The nanobody covers a patch of helices and neighbouring loops on thiamine-phosphate kinase from Methylobacterium indicum, a surface where nonpolar side chains mix with charged ones. Nothing here is measured: the structures and every effect on binding are computed predictions.

Target sequence: EAAALASCPLLGGDTVRASGPMLLGITALGEVPSGTMVRRGGARVGDRLLVSGSIGDAALGLKLRQKPAAAWGDALSYPVRAALVDRYLHPRARLPLAPHLRAHARAAMDVSDGLVGDLAKMMRAADLSAEIEIDPIPLSDAARAALAVEPGLLDVALTGGDDYEILCAVDPAAVPALQAAAERAGVPLTEIGTVTEGGAPPVLRDAKGEIRHFRSGSFSHF

Starting nanobody: QVQLQESGGGLVQAGGSLRLSCAASGNISNILNTGWYRQAPGKERELVAGILSDGRTFYADSVKGRFTISRDNAKNTVYLQMNSLKPEDTAVYYCAVVEPGRGGGFYLYVYWGQGTQVTVSS

Co-folded model of the target and the binder:
Amino acid sequence: EAAALASCPLLGGDTVRASGPMLLGITALGEVPSGTMVRRGGARVGDRLLVSGSIGDAALGLKLRQKPAAAWGDALSYPVRAALVDRYLHPRARLPLAPHLRAHARAAMDVSDGLVGDLAKMMRAADLSAEIEIDPIPLSDAARAALAVEPGLLDVALTGGDDYEILCAVDPAAVPALQAAAERAGVPLTEIGTVTEGGAPPVLRDAKGEIRHFRSGSFSHF
Amino acid sequence: QVQLQESGGGLVQAGGSLRLSCAASGNISNILNTGWYRQAPGKERELVAGILSDGRTFYADSVKGRFTISRDNAKNTVYLQMNSLKPEDTAVYYCAVVEPGRGGGFYLYVYWGQGTQVTVSS
């Protein structure tokens, strides 16, 4: 089951009577060697930003579940639809990256509320900004098939939630070692941009260098 | 660079027909999809129909049975035959070409035409 696959043993629990809707609480405890915690806020100007795996499948899968008769969904083959929905239903924890992030990354966080929004959170935690190239952002074959039919889905892919990939900031000198270690662990890391000065929201550029604006905020996630 | 030129829009009465054309020029060796999209005032751009590189076609539900997309490879032109037009089909119609990224990127590039107005009167 999920706890065993994540190497996270169940240590205890309790059940209590409640007078309202059912509540489920989960507490996770862990430890790291002293001084080795990789925090959200450790980025520095000039660091490279990398993201694991692929972005957007879960958000697209959710769209398919919410509107199964949408025209773009009907244009996709069943395997493609199934792949997107699977990523929404079964997030893939990136636990194999943990020791390598501890060794090489200055900052890390999971991508859970959308790449654009979470990038902004990481940069705000360091009082910095970023420049991101959209072209190298990793998309799965299934996400690419969806975007080929409906290009406006790029906004969904980059701002939607539940990817559970890792976003990290890494000293440029450490990038090759981290990427090699990630590849050996079976979880690719792709460089997508650079940390910059200033507290402005991160800038995302297309291949022509033009700035692309994306909706943000909790209401745009669904 | 891919350049797209739309034509064939105009004013038509409900129940009538129009044929839109999208002529593509430039470096067009790797097209994955050529499609028609439309945008009514105050609304988001939406898919109408597309034709994949292998010839398969797809349509929005709202136009199935009334619209037909086709391609003339000799002219690098994609057509949208629009029959039984309704006032709700009124929009600016855009042609778009989708191709894979260059230089090893994963992202798909989309080239848009300038749009052609279709107005369906009741």

Residues are numbered sequentially along each chain, not by an antibody scheme. Each design is compared with the parent sequence, meaning the best one so far, and every change is made in the binder.

## Design 1: Y107L

Q: Binder Y107, in CDR3, lies against target I134, D135 and L154, and its backbone hydrogen-bonds to that of D135. Does Y107L disrupt association with the target?

A: Yes, association is predicted to be disrupted, and the parent sequence stays. The variant has no reliable placement on the target. Leucine keeps the nonpolar character, but its branched shape may fit poorly where the flat ring lay.

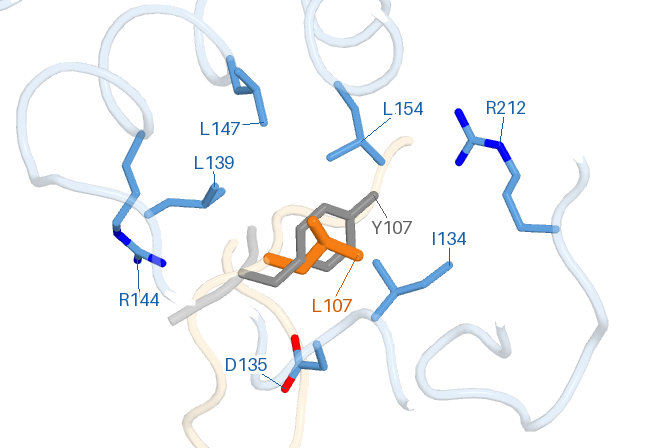
Y107L near target I134, D135 and L154, with the old side chain in gray, the new one in orange and target residues in blue. Dashes in these pictures mark polar contacts in a single prediction; the description keeps to bonds found in a majority of the models.

## Design 2: R102K+G105Y

Q: In CDR3, R102 makes no lasting contact, and G105 only grazes target D135 and R144. Would R102K+G105Y bind better or worse than the parent sequence?

A: Much worse, by prediction, with no dependable binding mode, so both changes are dropped. Lysine preserves the charge, whereas tyrosine adds bulk and restricts a flexible backbone. That makes G105Y the likelier culprit, though neither change is tested alone.

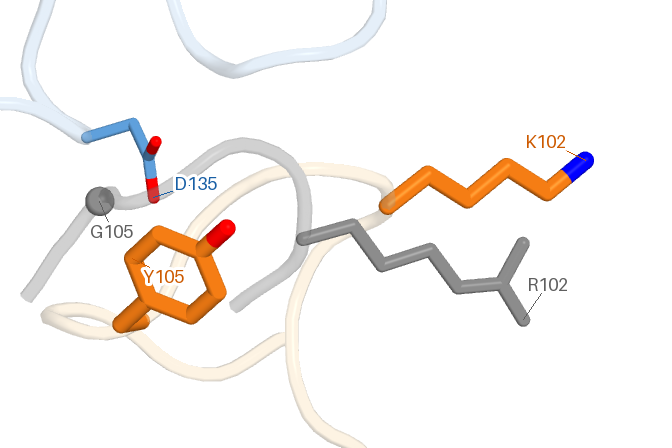
R102K+G105Y, shown with target D135.

## Design 3: G101A+Y109Q

Q: G101 has no steady partner on the target, while Y109, also in CDR3, rests on target A207. Does binding rise after G101A+Y109Q?

A: No, predicted binding falls sharply, and the pair is discarded. No convincing complex emerges. Glutamine may cover the small nonpolar A207 less well than a ring does, but its effect cannot be separated from that of G101A.

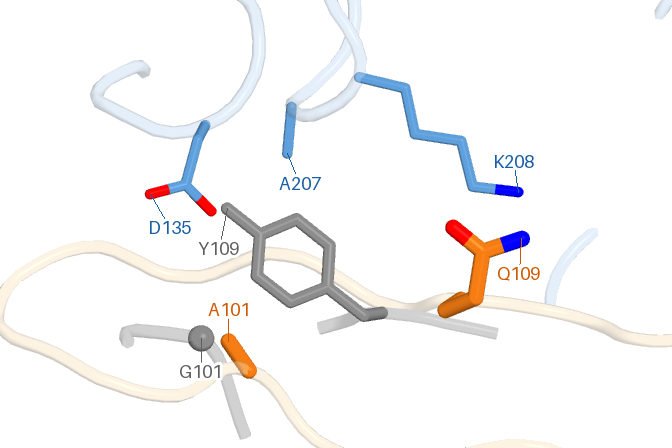
G101A+Y109Q near target D135, A207 and K208.

## Design 4: L108F

Q: L108 in CDR3 sits against a target helix, touching R144, L147 and A148. Does L108F disrupt association?

A: Yes, the modelled association weakens, and leucine is retained. The binder's position becomes uncertain. Phenylalanine is also hydrophobic, so the trouble is probably shape: a broad, rigid ring may not settle against the helix as leucine does.

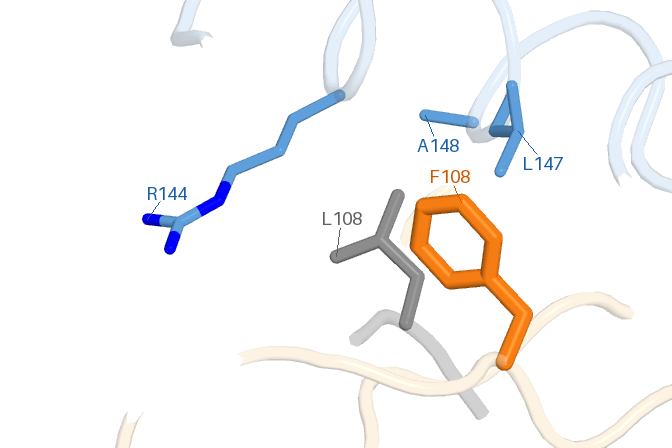
L108F beside target R144, L147 and A148.

## Design 5: Y107F+L108Y

Q: Binder Y107 contacts target I134, D135 and L154, and its neighbour L108 contacts R144, L147 and A148. Would Y107F+L108Y bind better or worse than the parent sequence?

A: Worse, according to the prediction, and neither change is kept. No trustworthy pose is found. A second setback with a ring at 108 fits the idea of limited room there, although removing the hydroxyl at 107 could also contribute.

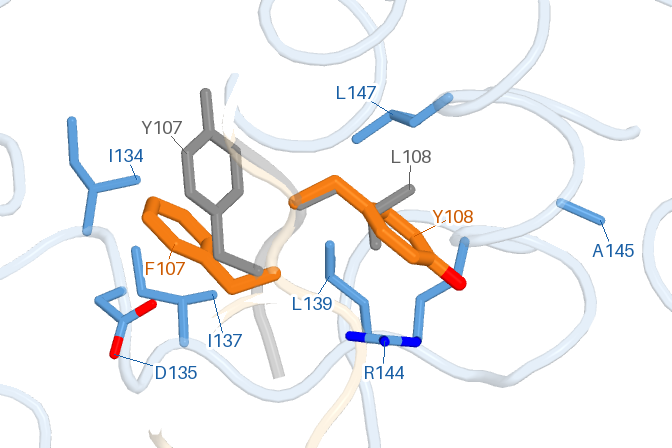
Y107F+L108Y laid onto the earlier design's pose, with target I134, D135, R144 and L147.

## Design 6: F106Q

Q: F106 in CDR3 leans on target P138, and its backbone hydrogen-bonds to R144 and to the backbone of D135. Does binding rise after F106Q?

A: No, computed binding falls, so the parent sequence stands. The variant cannot be placed with confidence. Glutamine could make the same backbone bonds, which suggests that the ring itself matters, perhaps by holding this stretch against the proline-rich target loop.

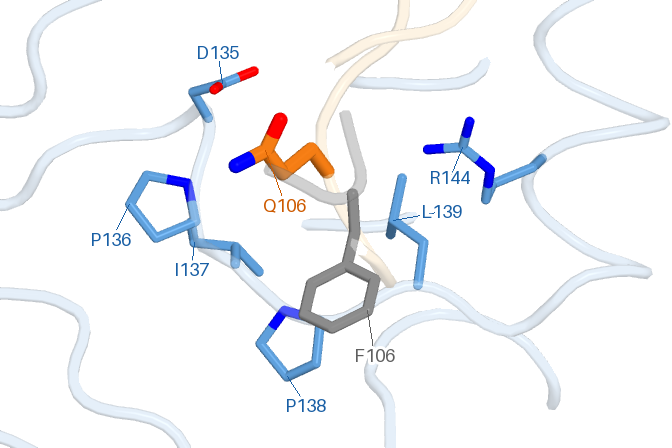
F106Q near target D135, P138 and R144.

## Design 7: N33L

Q: N33, in CDR1, hydrogen-bonds to the backbone of target A148. Does N33L disrupt association?

A: Yes, severe disruption is predicted, and the change is rejected. No well-defined complex remains. Leucine is close to asparagine in size but has no amide, so it probably leaves the target's backbone without a polar partner.

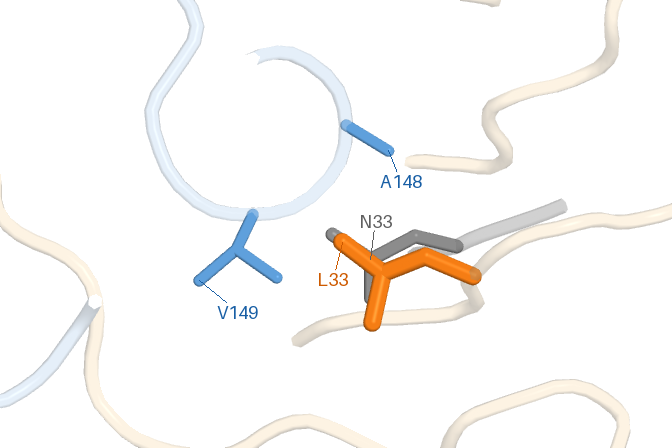
N33L beside target A148 and V149.

## Design 8: V98F

Q: V98, near the base of CDR3, touches target A148. Would V98F bind better or worse than the parent sequence?

A: It is expected to bind far worse, so valine stays. The model finds no secure arrangement. Binder N33 and L108 also meet A148, and a large ring may crowd this closely fitted spot.

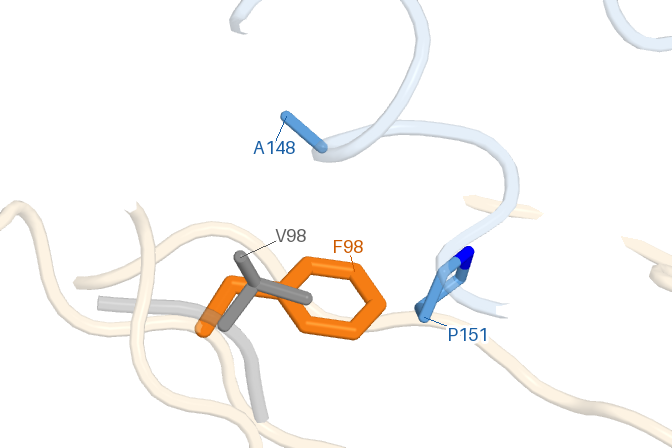
V98F laid onto the earlier design's pose, with target A148 and P151.

## Design 9: Y109H

Q: The ring of binder Y109 lies on target A207. Does binding rise after Y109H?

A: No, it falls in the prediction, and tyrosine remains. The pose is again unresolved. Histidine, like the glutamine tried earlier, is smaller and more polar, so A207 may be best covered by a broad, largely nonpolar face.

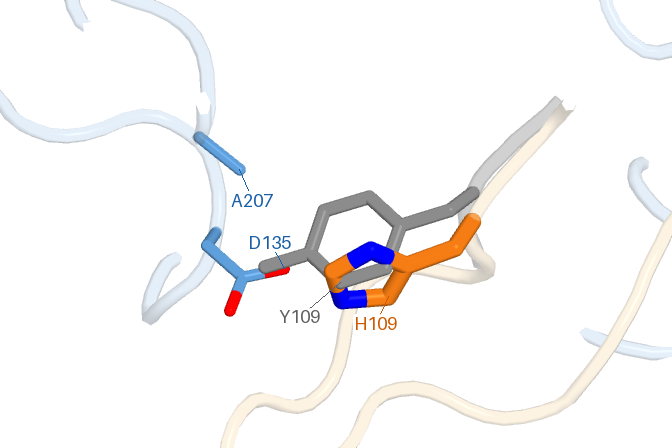
Y109H with target D135 and A207.

## Design 10: P100S

Q: P100 in CDR3 just brushes target R144. Does P100S disrupt association?

A: No, association is predicted to be promoted, and this design becomes the parent sequence. S100 forms a hydrogen bond to R144. A small hydroxyl suits the arginine's polar end, which proline's side chain cannot engage, and removing the proline ring may also let the loop adjust.

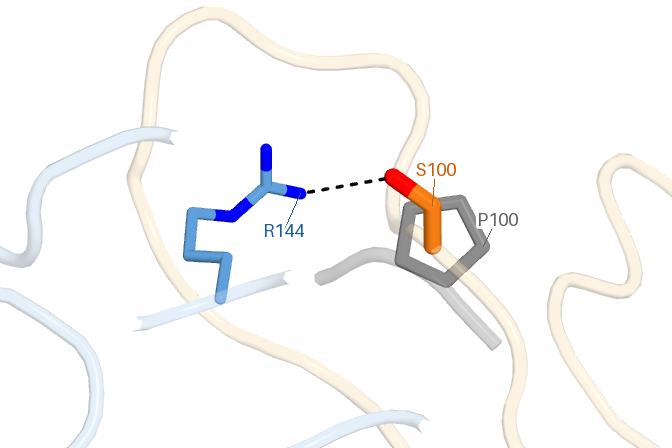
P100S next to target R144.

## Design 11: L108K

Q: With S100 in place, L108 still contacts target R144, L147 and A148. Would L108K bind better or worse than the parent sequence?

A: The prediction is far worse, and the change is set aside. No reliable complex is obtained. Lysine would bring positive charge close to R144 and onto a mostly nonpolar surface. Together with the aromatic variants, this suggests that 108 needs a hydrophobic side chain of moderate size.

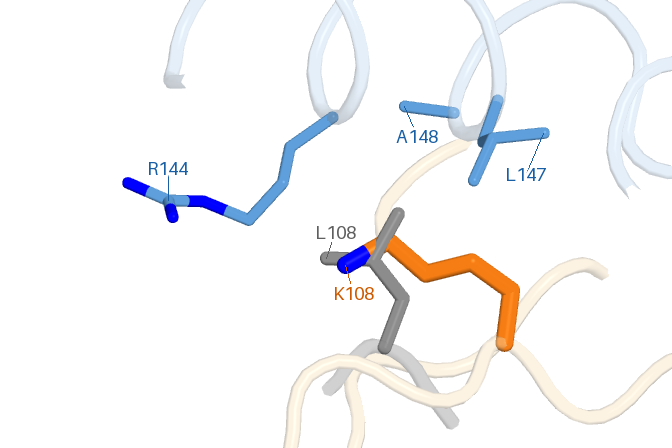
L108K beside target R144, L147 and A148.

## Design 12: F106Y

Q: In the current parent sequence, F106 lies along target I137, P138 and L139, with a hydrogen bond from its backbone to R144. Does binding rise after F106Y?

A: Yes, predicted binding rises, and Y106 is carried forward with S100. The tyrosine touches P136, P138, L139 and R144, keeps the backbone bond to R144 and pairs its backbone with that of D135. The I137 contact disappears, as does a hydrogen bond from binder R56 to the backbone of target A75.

Unlike glutamine, tyrosine preserves the ring, and it may seat the loop better. Its hydroxyl has no evident partner, so the contacts explain the gain only in part.

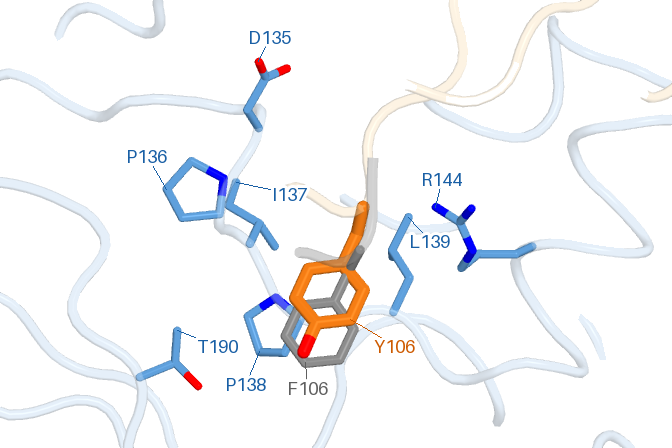
F106Y among target D135, P136, P138, L139 and R144.

## Design 13: Y107G

Q: Y107 now rests on target I134, D135 and L154 and hydrogen-bonds to R212. Does Y107G disrupt association?

A: No, the modelled association improves, and G107 joins the parent sequence. The side-chain contacts vanish, but glycine makes a backbone hydrogen bond with the backbone of D135. Binder Y106 takes up I134 while leaving P136 and P138, the backbone of G105 bonds to R144, and R56 recovers its bond to A75. Binder L108 loses touch with A148.

Glycine probably gives the loop room to resettle, with Y106 inheriting part of its neighbour's job. Leucine and phenylalanine would not free that space, though both were tried before S100 and Y106 were present.

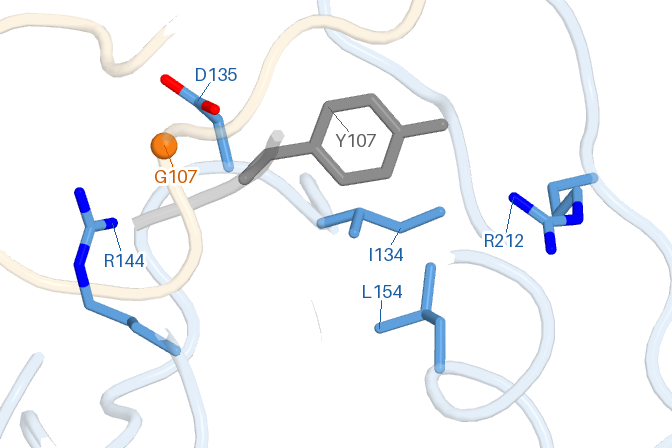
Y107G with target I134, D135, R144, L154 and R212.

## Design 14: F58H+G101H

Q: F58, in CDR2, covers target A75 and V149, while G101 in CDR3 has no stable contact. Would F58H+G101H bind better or worse than the parent sequence?

A: Better, as computed, and both changes are adopted. H58 keeps the contacts with A75 and V149, and H101 adds a hydrogen bond to D135. The backbone of binder R102 gains a bond to R144, while R56 again loses its bond to A75.

Histidine can donate a hydrogen bond to an acidic partner, making H101 a plausible source of the gain. Since the changes arrive together, neither can claim the credit.

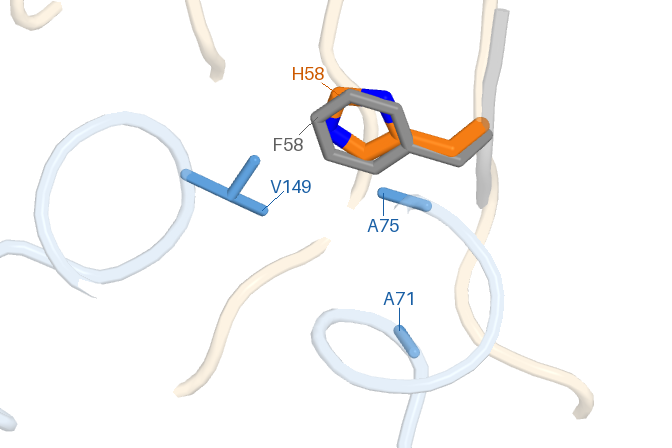
F58H beside target A71, A75 and V149.

## Design 15: L32S

Q: L32 in CDR1 presses against target A148. Does binding rise after L32S?

A: No, a steep fall is predicted, and leucine is kept. The binder takes a different pose, in which S32 makes only glancing contact with target D86 and H90. A small polar residue presumably cannot supply the nonpolar cover at A148 that helps hold the parent sequence in position.

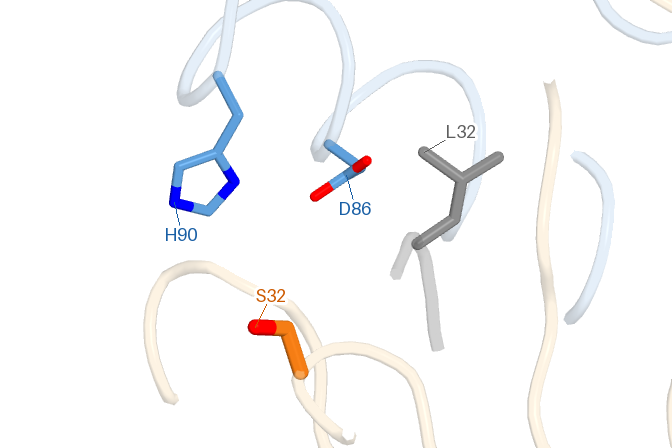
L32S with target D86 and H90, the old binder laid onto the new pose.

## Design 16: N33I

Q: Binder N33 now both touches target A148 and hydrogen-bonds to its backbone. Does N33I disrupt association?

A: Yes, predicted association suffers badly, so asparagine stays. The variant finds no dependable pose. Isoleucine, like leucine before it, offers nonpolar contact but no side-chain hydrogen bond, which points to the amide as the feature that matters.

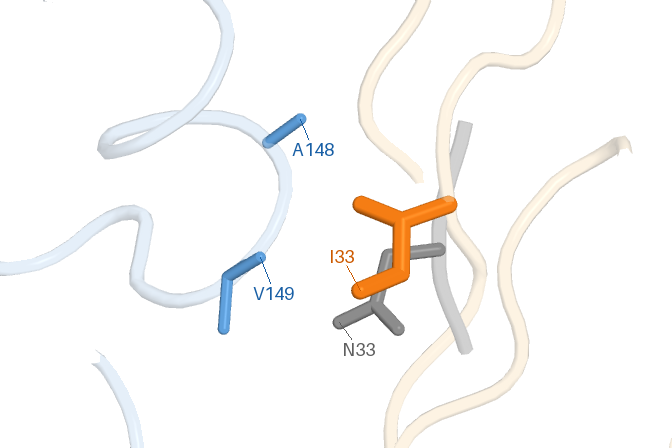
N33I beside target A148 and V149.

## The best design

Design 14 is the best overall. It carries F58H+P100S+G101H+F106Y+Y107G, has a confidently modelled interface and is predicted to bind far better than the starting nanobody.

Final sequence: QVQLQESGGGLVQAGGSLRLSCAASGNISNILNTGWYRQAPGKERELVAGILSDGRTHYADSVKGRFTISRDNAKNTVYLQMNSLKPEDTAVYYCAVVESHRGGGYGLYVYWGQGTQVTVSS

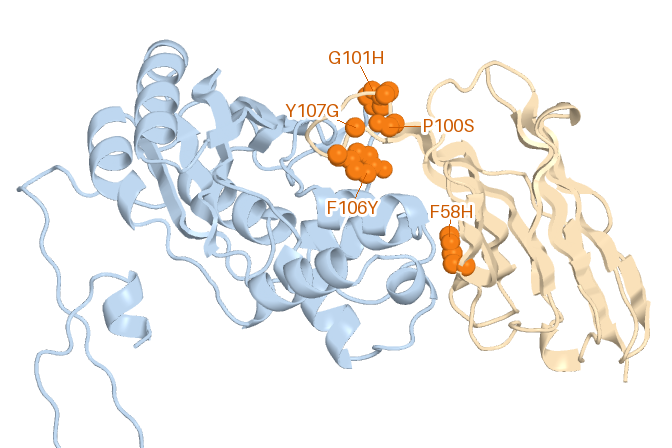
The whole final complex, with the target in pale blue, the binder in pale orange and side chains that differ from the start as orange spheres.

## What this target wants from a binder

Around target L147 and A148, the predictions favor a close fit of aliphatic side chains, binder L32, V98 and L108, with the amide of N33 bonding to the target backbone. They disfavor rings at 98 or 108, lysine at 108, serine at 32 and aliphatic replacements at 33.

At target D135 and R144, they favor hydrogen bonds, from binder S100 and H101 and from the backbone of R102, G105, Y106 and G107. Position 106 does best with an aromatic ring, and poorly with glutamine. In the final model Y106 reaches target I134, L139, L147 and L154, with glycine rather than a bulky residue beside it. Tyrosine at 105 is suspect, though tested only in a pair.

Elsewhere, binder Y109 covers target A207, where smaller polar residues are disfavored, and H58 covers A75 and V149. Framework contacts complete the modelled interface but are untested: Y37 bonds to the backbone of target V149 and joins W112 and CDR3's V110 on P151, L47 meets A71 and W72, and K64 forms a salt bridge with D74, close to the like charge of binder D61.